Reshaping a nanobody against a Fic-like C-terminal domain protein

Our target is a Fic-like C-terminal domain-containing protein from Eubacteriales, with this sequence: MLSQIDKSLDDISIQVSESDAYISEAIKKLLEVMEYDIPYTSKILMEKLGLKSKEGFRRNYLRPAIDMNLICMTIPDKPNSRNQRYVKV

Our binder is a nanobody, and it starts out as: QVQLQESGGGLVQPGGSLRLSCAASGFTSDIVFMRWYRQAPGEEREFVAFILSSNDGTNYADSVKGRFTISRDNGKNTLYLQMNSLKPEDTAVYFCVAVTEDGVRSWGQGTQVTVSS

Every structure and binding outcome I describe comes from prediction, and none has been measured. Residues are numbered sequentially along each chain, without an antibody numbering scheme.

The site is built from strands and loops. In one loop, the target's Asp37 forms salt bridges with the binder's Arg35 and Arg105 and a hydrogen bond with its Tyr37, while target Pro39 lies against binder Val99. On the strands, target Val87 meets binder Phe33, and target Cys72 meets binder Phe50. The binder's Leu52 covers target Thr74 and Pro76, and its Asn59 rests on target Val89. Each candidate is made from the best design so far, which I'll call the working design, and is compared with it.

Judged against the working design, V97N confers diminished predicted binding. The binder's Val97, at the base of CDR3, only grazes target Asp37, yet with asparagine there the binder cannot be placed on the target with confidence. So faint a contact hardly explains that. Perhaps valine, which suits a strand, supports the surrounding binder surface better than a polar amide does.

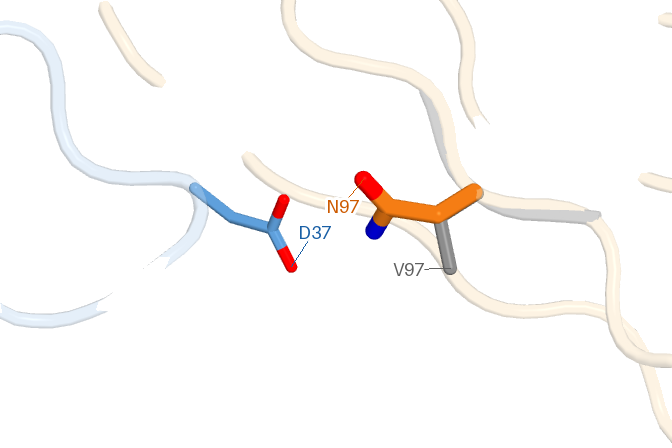
V97N is laid onto the earlier pose beside target Asp37, with the old side chain in gray, the new one in orange and the target in blue. Dashes in these pictures mark polar contacts in a single prediction; only those that persist from model to model count as bonds in the text.

I'd call F33M/L52F/T100V a loser for predicted binding. Beforehand, binder Phe33 lies against target Asp37 and Val87, binder Leu52 covers target Thr74 and Pro76, and binder Thr100 brushes target Pro39. Afterwards there is no reliable pose. Removing one ring and adding another may spoil two fitted patches, but I can't assign the loss to any one swap.

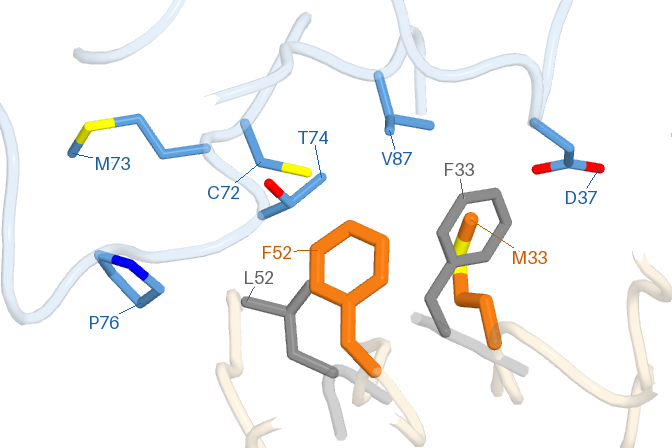
L52F and F33M are shown with target Asp37, Cys72, Thr74, Pro76 and Val87.

Here we examine N55T, and modelled binding is diminished by it. The binder's Asn55, in CDR2, just reaches target Pro76 and Asp77, and the threonine version finds no convincing placement. Asparagine can adopt turn geometries that a branched threonine resists, so the cause may be loop shape. We still have the starting design.

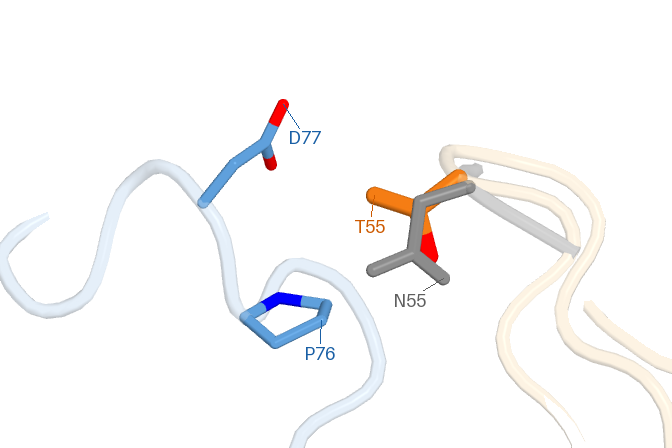
N55T is shown beside target Pro76 and Asp77.

Per the model, binding after G103P moves upward. Glycine at this CDR3 position scarcely meets target Pro39, whereas proline settles against it. The new ring supplies nonpolar surface and also restricts the backbone, and either effect could help. Binder Arg35 loses its contact with target Val89, but the balance is favorable, and Pro103 joins the working design.

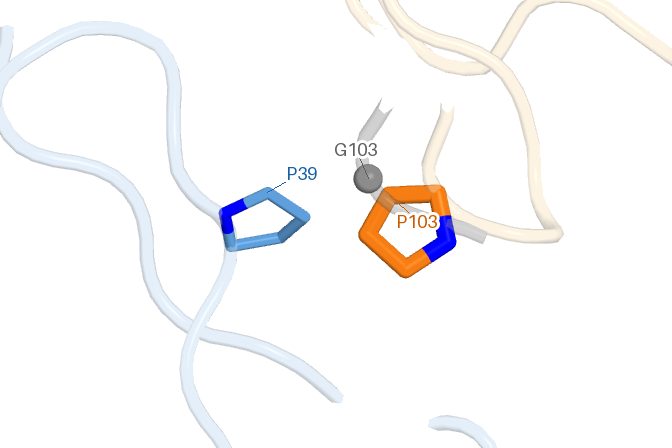
G103P is shown with target Pro39.

Where N59F is made, the binder's predicted affinity climbs steeply. Asparagine at this CDR2 position rests on target Val89 alone. Phenylalanine keeps that contact and extends to target Asn69 and Cys72, while the binder's framework Phe47 now meets target Val89 as well. I infer that a broad, flat ring covers this largely nonpolar patch much better than a small amide can. We carry Phe59 forward.

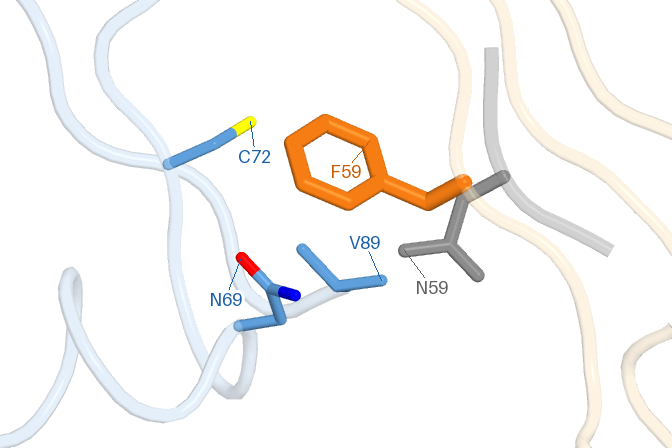
N59F is shown with target Asn69, Cys72 and Val89.

With D30E/V32I/G57Q, the binder is predicted to hold the target more tightly. In CDR1, position 30 has no lasting target contact as either acid. Binder Val32 lies against target Thr74, but the larger isoleucine meets target Pro39 instead, and binder Val99 gives up its own contact with that proline. In CDR2, Gln57 lightly brushes target Pro76, where glycine made no steady contact. The repacking at 32 is a tempting explanation, but no candidate isolates it. All three swaps enter the working design.

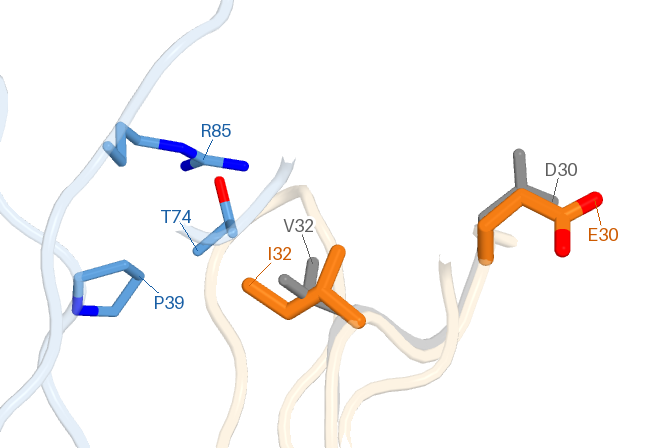
V32I and D30E are shown with target Pro39, Thr74 and Arg85.

Judged against this working design, F59Y confers essentially no change in computed binding. Tyrosine lies against the same target residues as phenylalanine: Asn69, Cys72 and Val89. That suggests the ring does the work, and the added hydroxyl brings little benefit or cost. We stay with Phe59.

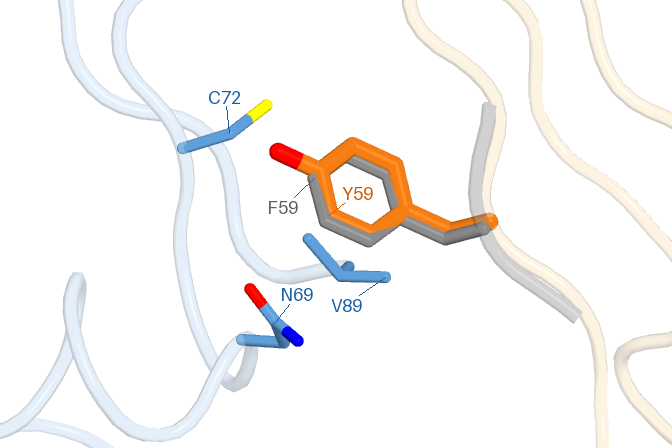
F59Y is shown with target Asn69, Cys72 and Val89.

I'd call S53I neutral for predicted binding. Neither side chain at this CDR2 position makes steady contact with the target, though there are shifts elsewhere. Binder Ser54 loses its hydrogen bond to the backbone of target Thr74, binder Asn55 comes off target Pro76, which it rests on in the working design, and binder Val99 regains target Pro39. These changes may be minor or may offset each other. Ser53 stays.

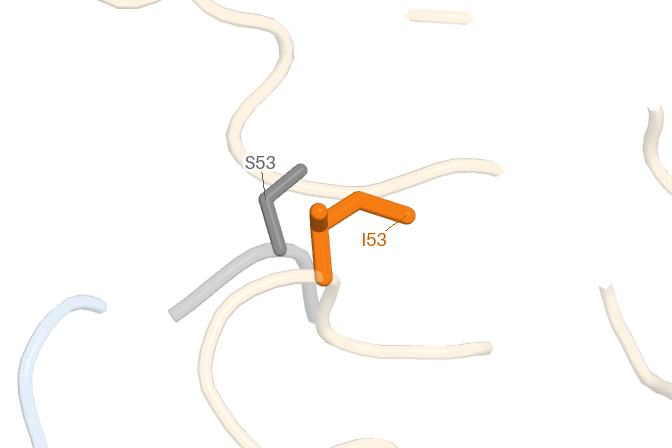
S53I is shown with no target residue close enough to be drawn.

Here we examine F59L, and predicted binding is greatly diminished by it. Leucine still meets target Asn69 and Val89 but no longer reaches Cys72. Elsewhere, binder Asn55 leaves target Pro76, binder Val99 picks up target Pro39, and binder Arg105 gains a hydrogen bond to the backbone of target Tyr36. Those gains don't rescue the candidate. It seems that being hydrophobic is not enough at 59, and that the reach and flat face of a ring matter.

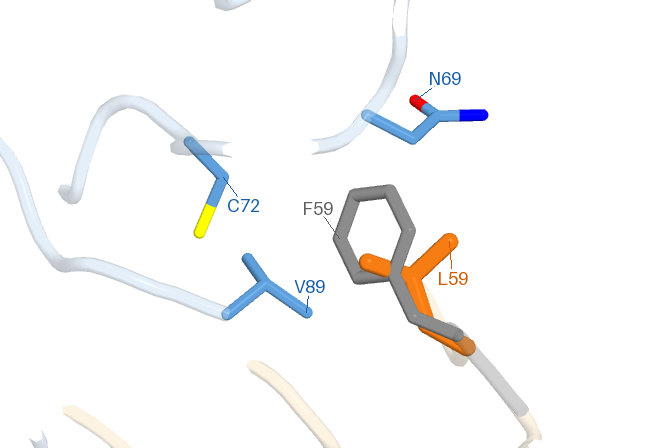
F59L is shown with target Asn69, Cys72 and Val89.

Per the model, binding after I32V/R35F/V99K moves sharply downward, and no trustworthy complex emerges. In the working design, binder Arg35 pairs with target Asp37 and donates a hydrogen bond to the backbone of target Lys88. A phenylalanine side chain can do neither. The candidate also shortens binder Ile32, which lies on target Pro39, and replaces binder Val99, next to target Asp37, with a long, charged lysine. Valine at 32 was compatible with a pose earlier, so I suspect the other two swaps more, particularly the loss of arginine.

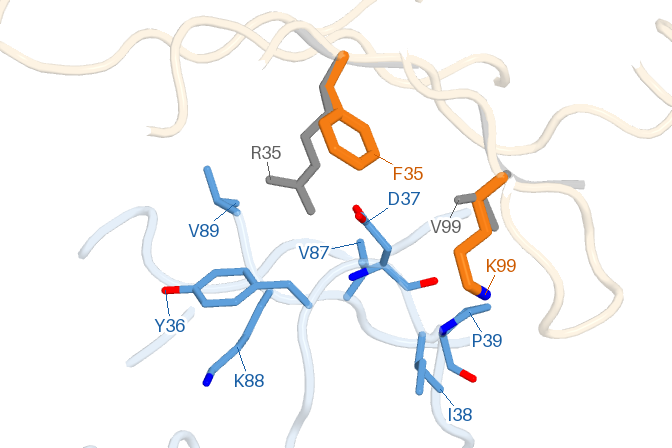
R35F and V99K are laid onto the earlier pose among target residues including Asp37, Pro39, Val87 and Lys88.

Where R35T/L52I/R105I is made, the computed affinity falls a long way, and the binder's placement becomes uncertain. Both arginines that form salt bridges with target Asp37 are gone, leaving that carboxylate without its positive partners. That is a plausible cause. However, isoleucine also changes the branching at binder position 52, over target Thr74 and Pro76, and I can't separate these effects.

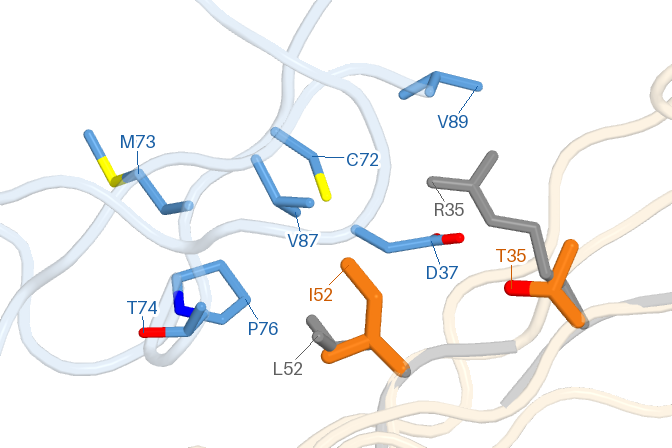
L52I and R35T are laid onto the earlier pose among target residues including Asp37, Thr74, Pro76 and Val87.

With E101Y, the binder is expected to hold the target less tightly. Glu101, in CDR3, uses its backbone to form a hydrogen bond with target Arg85. Tyrosine leans against that arginine instead, while binder Ile32 gains target Thr74 and binder Val99 gains target Pro39. Notice that extra packing need not make a better design. The hydrogen bond, and perhaps a negative charge near the arginine, may be worth more, and we keep Glu101.

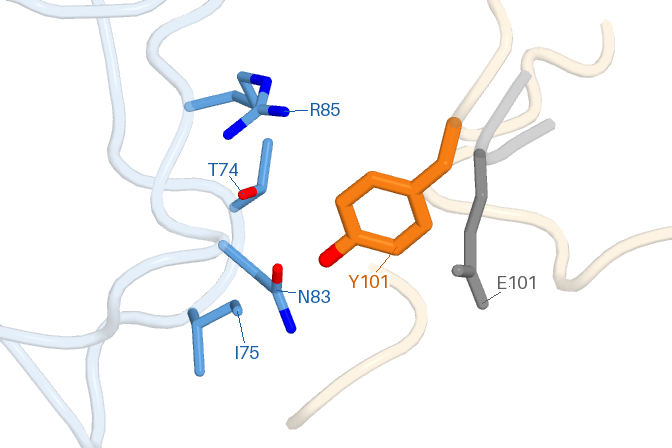
E101Y is shown with target Thr74, Ile75, Asn83 and Arg85.

Judged against the working design, Q57I/F59M/R105Y confers much weaker modelled binding. Binder position 57 only skims target Pro76 either way. Methionine at 59, like leucine, keeps target Asn69 and Val89 but misses Cys72. Tyrosine at 105 trades a salt bridge with target Asp37 for a glancing touch. Although binder Val99 regains target Pro39, two separate parts of the interface lose contacts, and either or both could account for the drop.

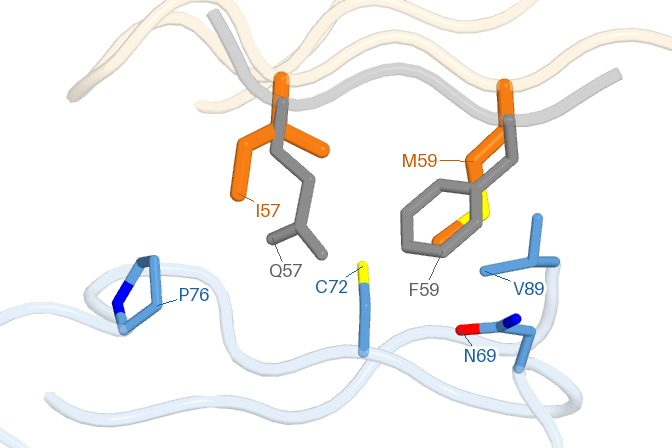
F59M and Q57I are shown with target Asn69, Cys72, Pro76 and Val89.

I'd call I32R a heavy loser for predicted binding. The binder's Ile32 offers a compact, nonpolar surface to target Pro39, and with arginine there the complex has no dependable arrangement. Valine and isoleucine are both accommodated here, so the trouble may be arginine's length or its charge, especially with the target's own Arg85 nearby.

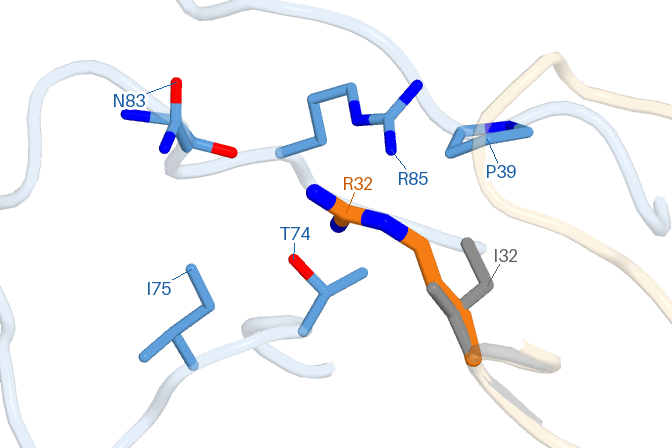
I32R is laid onto the earlier pose with target Pro39, Thr74, Ile75, Asn83 and Arg85.

Here we examine F50N, and computed binding is severely diminished by it. The ring of binder Phe50, in CDR2, sits against target Cys72. Asparagine loses that contact and touches target Val89 instead. This echoes position 59, and I read it as further evidence that the cysteine favors a large, nonpolar cover.

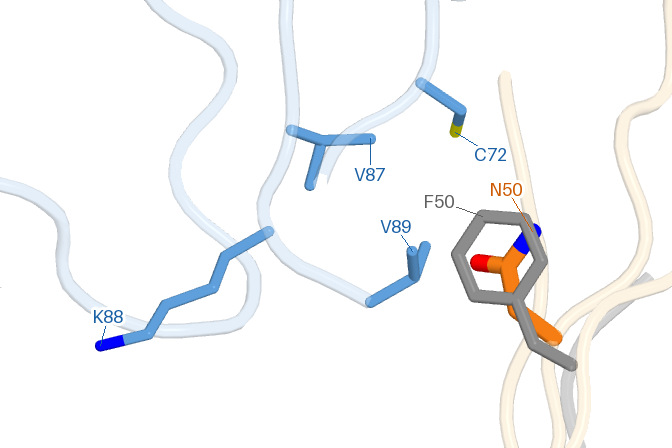
F50N is shown with target Cys72, Val87, Lys88 and Val89.

Per the model, binding after S54W moves downward. The binder's small Ser54 makes a hydrogen bond to the backbone of target Thr74. Tryptophan gives that up, spreads across target Ile75, Pro76, Asp77 and Lys78, and forms its own hydrogen bond with Asp77. Meanwhile, binder Phe47 loses target Val89 and binder Asn55 loses target Pro76. The bulky ring may buy its local contacts at the expense of how the rest of the binder sits.

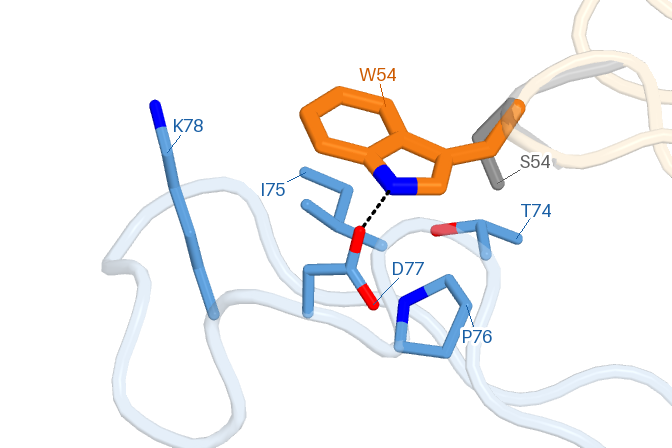
S54W is shown with target Thr74 through Lys78, the old binder laid onto the new pose.

Where F59N is made, predicted affinity drops sharply. This restores the starting residue, which touches target Val89 and now makes a hydrogen bond to the backbone of target Asn69, but does not reach target Cys72. Binder Phe50 gains target Val89, and binder Asn55 slips off target Pro76. The new hydrogen bond appears to be a poor substitute for the ring, even with the other accepted swaps in place.

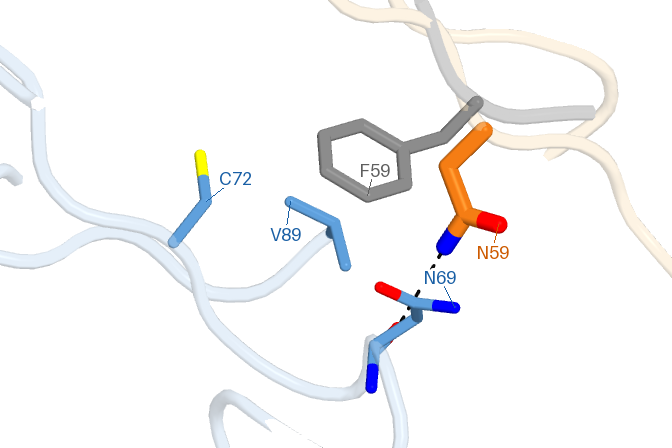
F59N is shown with target Asn69, Cys72 and Val89.

With L52E, the binder is predicted to hold the target far less tightly, and it has no well-defined position on the surface. Binder Leu52 normally lies over target Thr74 and Pro76. Glutamate would put a charge against that mostly nonpolar surface, probably shedding water without finding a partner to repay the cost.

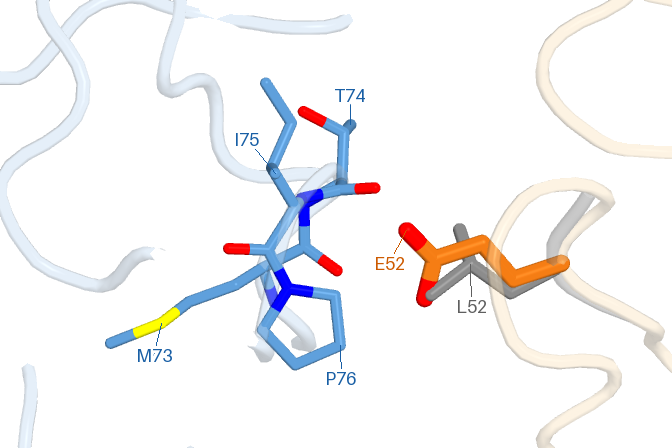
L52E is laid onto the earlier pose with target Met73, Thr74, Ile75 and Pro76.

The best design overall therefore carries D30E/V32I/G57Q/N59F/G103P. It is predicted to bind far better than the start, and its interface is modelled with confidence.

Its sequence is: QVQLQESGGGLVQPGGSLRLSCAASGFTSEIIFMRWYRQAPGEEREFVAFILSSNDQTFYADSVKGRFTISRDNGKNTLYLQMNSLKPEDTAVYFCVAVTEDPVRSWGQGTQVTVSS

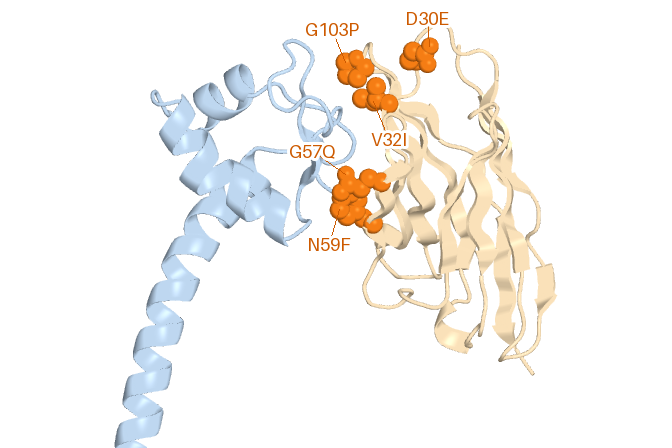
The whole final complex is shown with the target in pale blue, the binder in pale orange and the side chains that differ from the start as orange spheres.

So what does this target want from a binder? The predictions most clearly favor aromatic cover around target Cys72: phenylalanine at binder position 50, and phenylalanine or tyrosine at 59, where the ring also spans target Asn69 and Val89. They favor keeping binder Arg35 and Arg105 around target Asp37, alongside binder Tyr37 and Phe33, although the evidence for the arginines comes from combined swaps. The target's prolines suit compact, nonpolar partners, with binder Pro103 and Ile32 on Pro39 and binder Leu52 on Pro76. Binder Ser54 and Glu101 complete the fit with hydrogen bonds to target Thr74 and Arg85, respectively.

The predictions argue against losing the ring at binder position 50 or 59, putting arginine at 32 or glutamate at 52, and exchanging the hydrogen-bonding residues at 54 and 101 for bulky aromatics. They also favor leaving binder Val97 and Asn55 alone, since even a residue that only brushes the target may help hold the interface in shape.